Engineer: The target is a VOC domain-containing protein from Paracoccidioides: MATQQKSIILTLPATDIAASTRFGTALGFKLGPYSDSKWNVHLEHDKSFSIFYTTHVMFSKWLPKEREIACTKAVHEMIVTISVDSNEEVDALVEKGLAAGGTRGPDMLADGGNACGVEEGVKAADHPMPHSRSVLDPDGHLFEFVCFNMEAPEGKKDEN

The starting design is a 64-residue minibinder: GEARIDVVPVDVDDEPFNLLFVTDLDEDGEEVAMRQAKLEPVEDPEALAELAEAKAREILAELR

In silico complex, binder last:
Amino acid sequence: MATQQKSIILTLPATDIAASTRFGTALGFKLGPYSDSKWNVHLEHDKSFSIFYTTHVMFSKWLPKEREIACTKAVHEMIVTISVDSNEEVDALVEKGLAAGGTRGPDMLADGGNACGVEEGVKAADHPMPHSRSVLDPDGHLFEFVCFNMEAPEGKKDEN
Amino acid sequence: GEARIDVVPVDVDDEPFNLLFVTDLDEDGEEVAMRQAKLEPVEDPEALAELAEAKAREILAELR
């Protein structure tokens, strides 16, 4: 008996749905079937993950009374992290986001990638490390793309 | 007031489409209403612009 595939759906408030759609499409999201012509666009990454960019008018109606939509230019609660298969794909996606109305986000691994026990004689740049870059969408929501660099043959898998 | 018109290329099941967005704005530039519509596939950019303009006029008439 097949199990229904679980999914994560992220609803994000947007001040300009067309701009959000342009950004999400540039990052490879595809138009999903559940957009409503008046208040959102459904963008699918794959069958397990989607974003609904939703107008402020509609998003505000879903909030508890007197709560406001957070200003993502001032405060953040969440980072959307999407893993990808190569360092080149990380960089290409960020550049596509920048070209489509995004702004550059921080390098989240810039000074924290190494365990303290290996600093002497080994620098982060001298051995394989996760590669991560980030971009902000038009409203300032923070997207991170990461390649974990799992290319090396596994020392933990049973290969015999 | 003013309206913002956008045509955004999107993919649906690996087929390209264009979404038209018509956004009605208040005096402060804040969204009052938004409507979107799929446009029929049109390869010629000038024909696409004409289709988008015709549909946008239709939508704006409904919003007012």
């Amino acid at each position: 008996m097949a199990t229904q595939q679980k999914s994560i759906i992220l609803t994000l408030p947007a001040t300009d749905i067309a701009a959000s759609t342009r950004f999400g499409t540039a990052l490879g999201f595809k138009l999903g079937p559940y957009s409503d012509s008046k208040w959102n666009v459904h963008l699918e990454h794959d069958k397990s993950f989607s974003i609904f960019y939703t107008t402020h008018v509609m998003f505000s109606k879903w909030l508890p009374k007197e709560r406001e939509i957070a200003c993502t230019k001032a405060v953040h609660e969440m980072i959307v992290t999407i893993s990808v298969d190569s360092n080149e794909e990380v960089d290409a996606l960020v550049e596509k986001g920048l070209a489509a109305g995004g702004t550059r986000g921080p390098d989240m691994l810039a000074d924290g990638g190494n365990a303290c026990g290996v600093e002497e004689g080994v620098k982060a740049a001298d051995h394989p490390m996760p590669h991560s870059r980030s971009v902000l969408d038009p409203d300032g929501h923070l997207f991170e793309f990461v390649c974990f660099n799992m290319e090396a043959p596994e020392g933990k898998k049973d290969e015999n | 007031g003013e309206a913002r018109i956008d045509v955004v290329p999107v993919d649906v099941d690996d087929e390209p489409f264009n979404l038209l967005f018509v956004t009605d704005l208040d005096e402060d530039g804040e969204e009052v209403a938004m409507r979107q519509a799929k446009l029929e596939p049109v390869e010629d950019p000038e024909a696409l612009a004409e289709l988008a303009e015709a549909k946008a006029r239709e939508i704006l008439a409904e919003l007012r």

How does it sit?

Analyst: Three binder strands meet the target. The first crosses the helix bearing target A18, T21 and R22, then pairs with the backbone of target L31. The second lays F21 against that helix and target V41, and the third follows target D36 to N40. All structures and binding outcomes here are predictions, with no measurements behind them.

Engineer: Binder V12 touches target L31, F21 the helix, E31 target T55 and R35 target K38. Is binding enhanced by V12L+F21M+E31Q+R35Q?

Analyst: No, predicted binding is greatly diminished, and no reliable pose emerges. Losing the F21 ring may matter, but four substitutions share the blame. The starting design remains the template, our best so far.

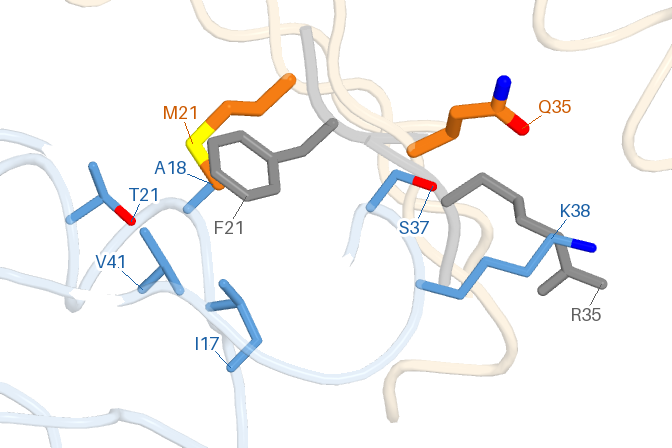
F21M and R35Q near target I17, T21, K38 and V41, with old side chains gray, new ones orange and target residues blue. Each close-up shows one of several predicted models, with close polar atoms joined by dashes; the text follows the consensus of the predictions, so the two can differ.

Engineer: Q36, on the third strand, hydrogen-bonds to the backbone of target D36, S37 and N40. True or false: Q36F would boost affinity.

Analyst: True, predicted affinity goes up, and this mutant becomes the template. F36 keeps the backbone bond to target S37 and rests against target D36 and V41. Covering the nonpolar valine probably outweighs the lost hydrogen bonds.

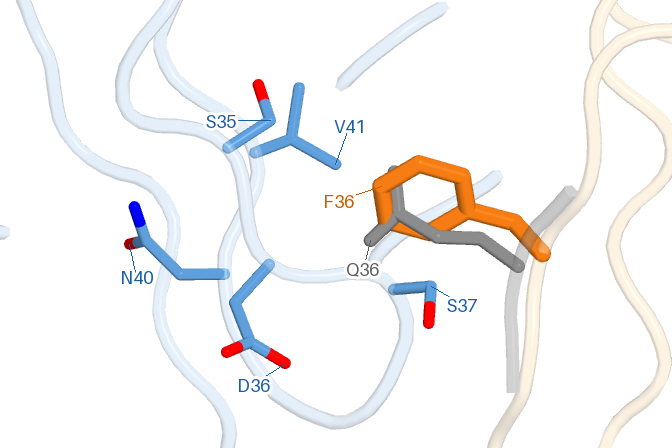
Q36F beside target D36, S37, N40 and V41.

Engineer: D11 touches target K30 and pairs with target L31, while loop residue P41 has no steady contact. Which binds more strongly, D11E+P41R or the template?

Analyst: Neither; they are predicted to be equivalent, so the template stays. The longer E11 forms a salt bridge with target K30, perhaps too exposed to water to add much. R41 finds no partner.

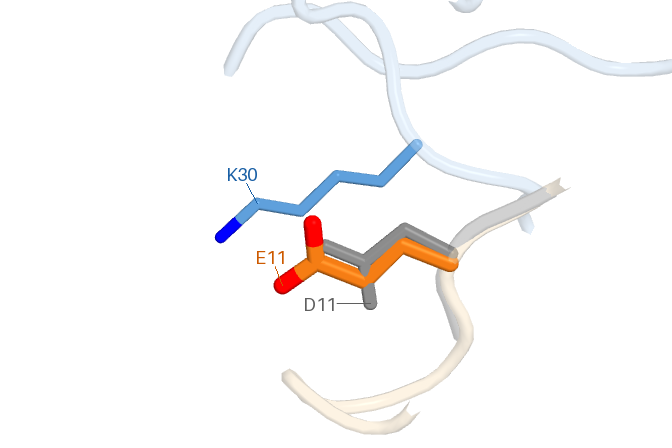
D11E beside target K30.

Engineer: D11 touches target K30, V12 and F17 touch target L31, and R35 lies by target K38. What's the verdict on D11E+V12Q+F17W+R35D?

Analyst: Favorable: predicted binding is stronger, and all four carry forward. E11 bridges to target K30, Q12 bonds to the backbone of target G32, and W17 has no steady contact. D35 hydrogen-bonds to target S37 and forms a salt bridge with target K38. Turning repulsion into attraction there is a plausible reason, though it isn't isolated.

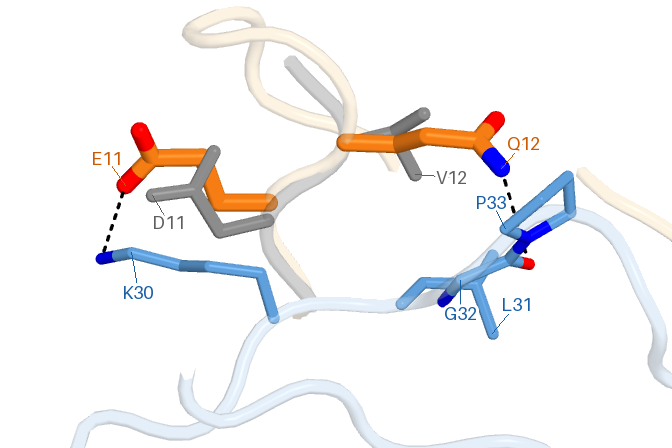
D11E and V12Q along target K30, L31 and G32.

Engineer: F36 now lies against target S35, S37 and V41. Is F36M expected to increase affinity?

Analyst: No real change is expected, and F36 stays. Methionine keeps the backbone bond and still reaches target V41, suggesting that a flexible nonpolar chain can replace this ring.

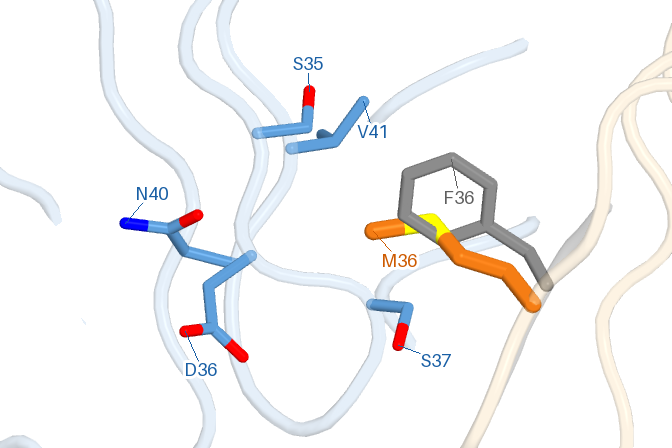
F36M beside target S35, S37 and V41.

Engineer: V10 touches target L31, E11 bridges to target K30, E31 grazes target T55, and F36 covers target V41. Is binding enhanced by V10F+E11Q+E31Y+F36N?

Analyst: No, modelled binding is sharply diminished. F10 still meets target L31 and Y31 reaches target T55 and V57, but Q11 and Q12 lose their contacts and N36 leaves target V41. Two parts of the interface seem to loosen together.

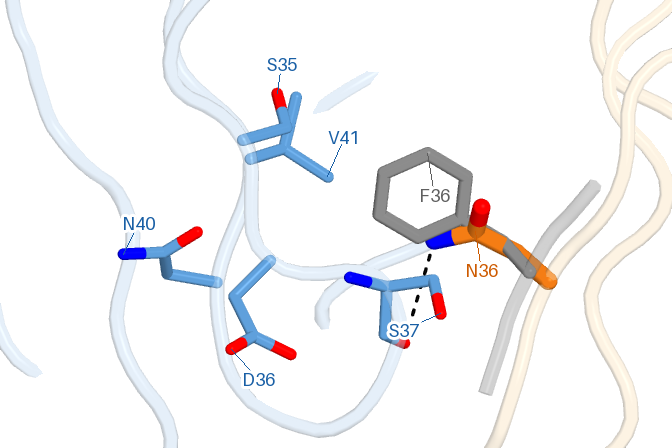
F36N beside target S35, S37 and V41.

Engineer: D6 and D35 bridge to target R22 and K38, while F21 and F36 share target V41. True or false: D6Y+F21Y+D35Y+F36H would boost affinity.

Analyst: False; predicted affinity drops steeply, with no dependable pose. Removing two salt bridges while making two nonpolar rings more polar is probably too much, though the effects can't be separated.

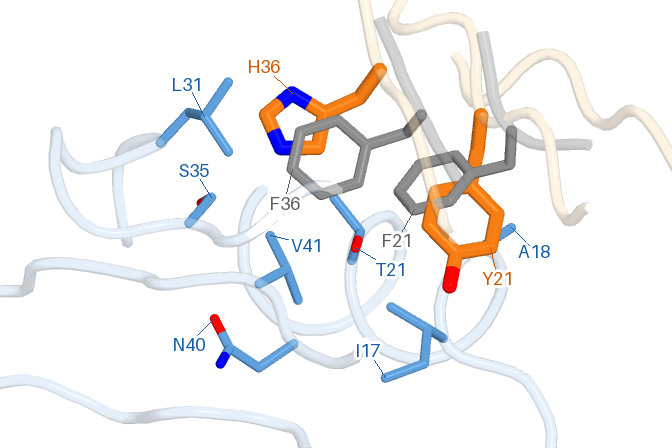
F36H and F21Y near target I17, T21, S35 and V41.

Engineer: Neither V32, on the third strand, nor P41 steadily contacts the target. How does V32L+P41R rank against the template?

Analyst: They look equivalent in the predictions, and neither substitution is kept. The new side chains also stay off the target, which likely explains it.

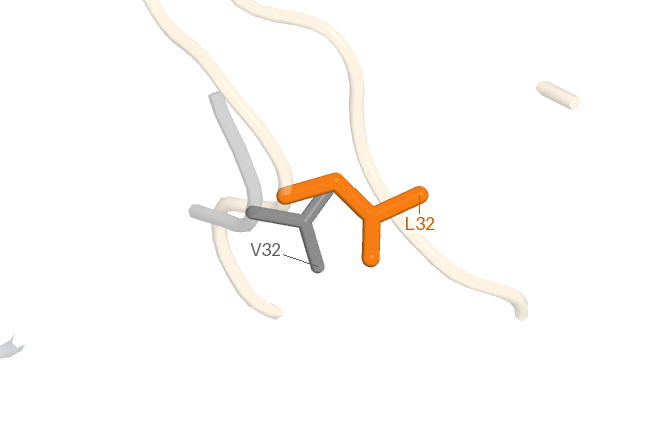
V32L, with no target residue close enough to draw.

Engineer: V8 sits on the target helix, V10 touches target L31, and P9 and E31 brush target T25 and T55, respectively. What's the verdict on V8L+P9Q+V10L+E31D?

Analyst: Unfavorable: much weaker predicted binding. L8 keeps its contacts and D31 stays marginal, but Q9 disengages and L10 shifts to target T25. E11 loses its salt bridge and backbone pairing, although binder D13 picks up target K30. The first strand probably sits differently.

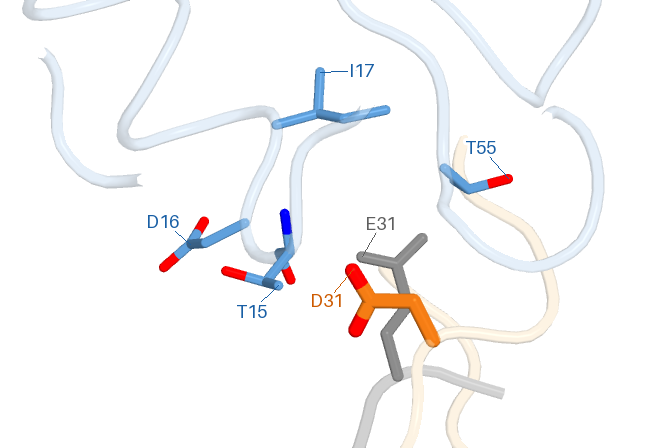
E31D near target T15, D16, I17 and T55.

Engineer: E11 bridges to target K30 and pairs with the backbone of target L31. Is E11Q alone expected to increase affinity?

Analyst: No; it is expected to stay level, and E11 remains. Q11 loses the salt bridge but keeps the backbone bond, so the charge here appears dispensable.

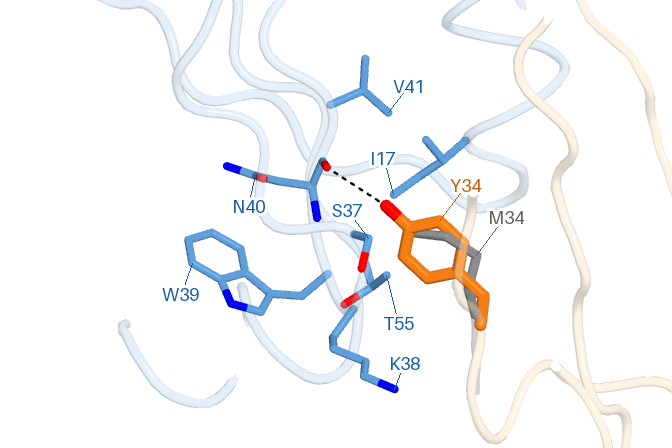
M34Y near target I17, K38, W39 and T55.

Engineer: In sequence, R4M+M34Y comes just before that mutant, from the same template. R4 bridges to target D16, and M34 touches target I17 and W39. Is binding enhanced?

Analyst: No, predicted binding is diminished. Y34 adds contacts with target K38 and T55, while M4 only skims target D16. The lost salt bridge or the bulkier ring could be responsible.

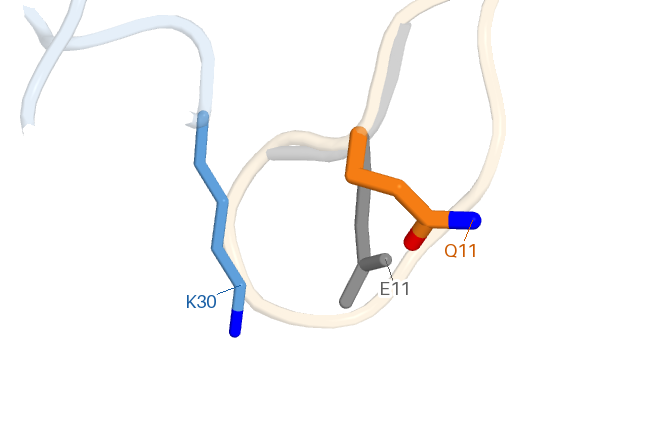
E11Q beside target K30.

Engineer: The V7 backbone bonds to target R22, E11 bridges to target K30, L19 touches target L31, and F21 meets the target helix. True or false: V7A+E11Q+L19F+F21Y would boost affinity.

Analyst: False; computed affinity falls a long way, and no pose is trustworthy. Since E11Q alone is tolerated, suspicion falls on the others, perhaps through crowding by the larger second-strand side chains.

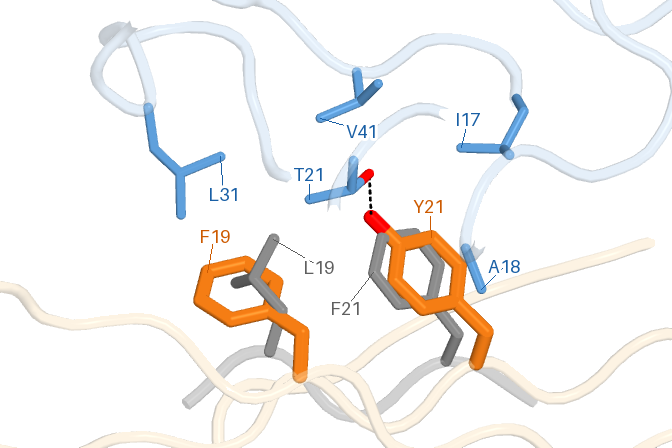
F21Y and L19F near target I17, T21, L31 and V41.

Engineer: Q12 and L19 touch target L31, M34 touches target I17 and W39, and F36 covers target V41. Which binds more strongly, Q12V+L19M+M34Q+F36I or the template?

Analyst: The template, by a wide predicted margin. V12 and M19 still meet target L31, but the bond to target G32 goes. Q34 leaves target W39, and I36 makes only glancing contacts, without its backbone bond. The third strand probably loses its seating.

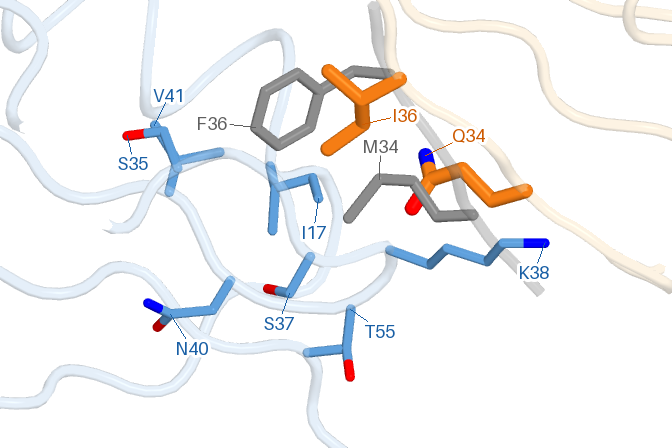
F36I and M34Q near target I17, S37, K38 and V41.

Engineer: Loop residue E31 grazes target T15, D16, I17 and T55, while L51, in the binder's helix, has no steady contact. What's the verdict on E31M+L51R?

Analyst: Favorable: stronger predicted binding, so both join the template. M31 settles against target T55, and R51 stays off the interface. Removing an acid near target D16 while adding nonpolar contact may help, but a contribution from R51 can't be excluded.

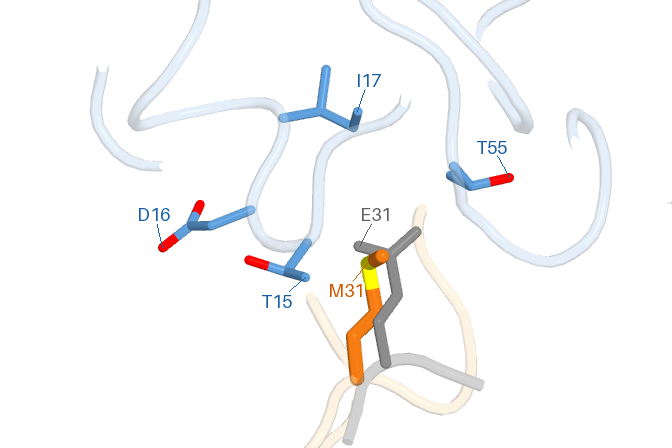
E31M near target T15, D16, I17 and T55.

Engineer: Q12 bonds to target G32, and D35 to target S37 and K38. Is Q12I+D35Y expected to increase affinity?

Analyst: No; a decrease is expected. I12 still touches target L31, and Y35 target S37 and K38, but their hydrogen bonds and the salt bridge vanish. At least one of those polar interactions seems to matter.

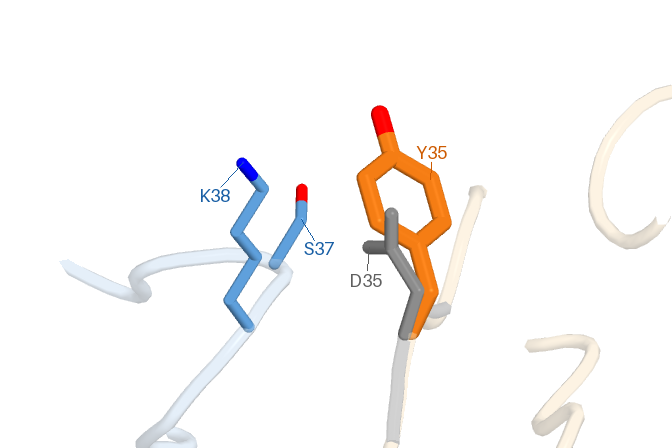
D35Y beside target S37 and K38.

Engineer: F21 nestles among target I17, A18, T21 and V41. Is binding enhanced by F21I?

Analyst: No, predicted binding is greatly diminished. The isoleucine reaches only target I17 and A18. Binder V8 also loses target A18, and F36 its backbone bond to target S37. The ring apparently fills this patch and positions both neighboring strands.

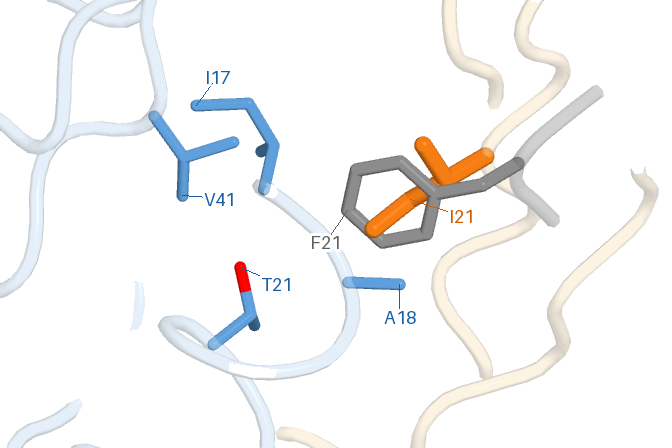
F21I among target I17, A18, T21 and V41.

Engineer: R4 and D6 form salt bridges with target D16 and R22. True or false: R4Y+D6N would boost affinity.

Analyst: False; predicted affinity goes down. Y4 has no steady contact, and N6 keeps only target A18. Charge pairing at this end of the first strand probably helps, though neither bridge is tested alone.

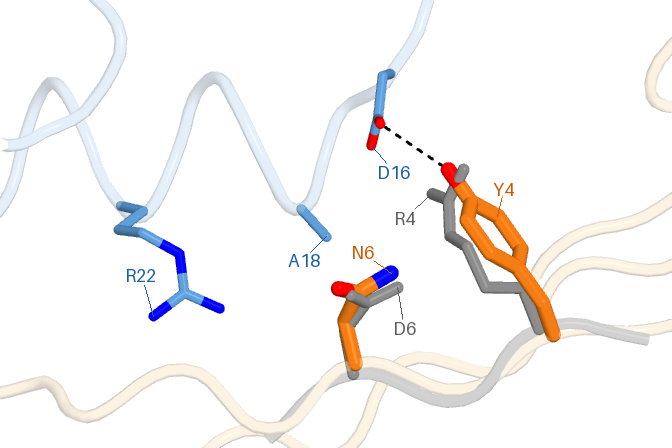
D6N and R4Y near target D16, A18 and R22.

Engineer: Which design is best overall?

Analyst: The one carrying D11E+V12Q+F17W+E31M+R35D+Q36F+L51R. It has a confidently modelled interface and is predicted to bind far better than the start: GEARIDVVPVEQDDEPWNLLFVTDLDEDGEMVAMDFAKLEPVEDPEALAERAEAKAREILAELR

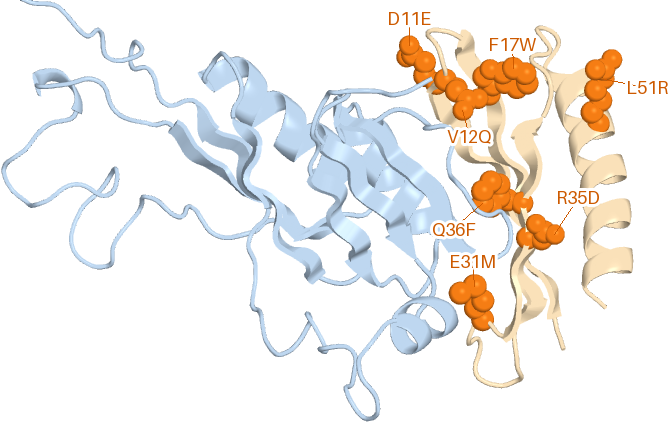
The final complex, with the target pale blue, the binder pale orange and side chains that differ from the start as orange spheres.

Engineer: What does this target want from a binder?

Analyst: The predictions favor a nonpolar center: phenylalanine at binder position 21, and phenylalanine or methionine at 36, both reaching target V41. Around them, V8 meets the target helix, V10 and L19 cover target L31, and methionines at 31 and 34 meet target T55 and W39.

At the edges, they favor R4, D6 and D35 opposite target D16, R22 and K38, and Q12 bonding to target G32, though that evidence comes from combined substitutions. At binder position 11, glutamate or glutamine serves, with the backbone paired to target L31.

They argue most directly against replacing the F21 ring with isoleucine. Less certainly, they disfavor enlarging the nonpolar residues of the first two strands, putting polar or beta-branched side chains at 36, and placing like charges beside the target's own.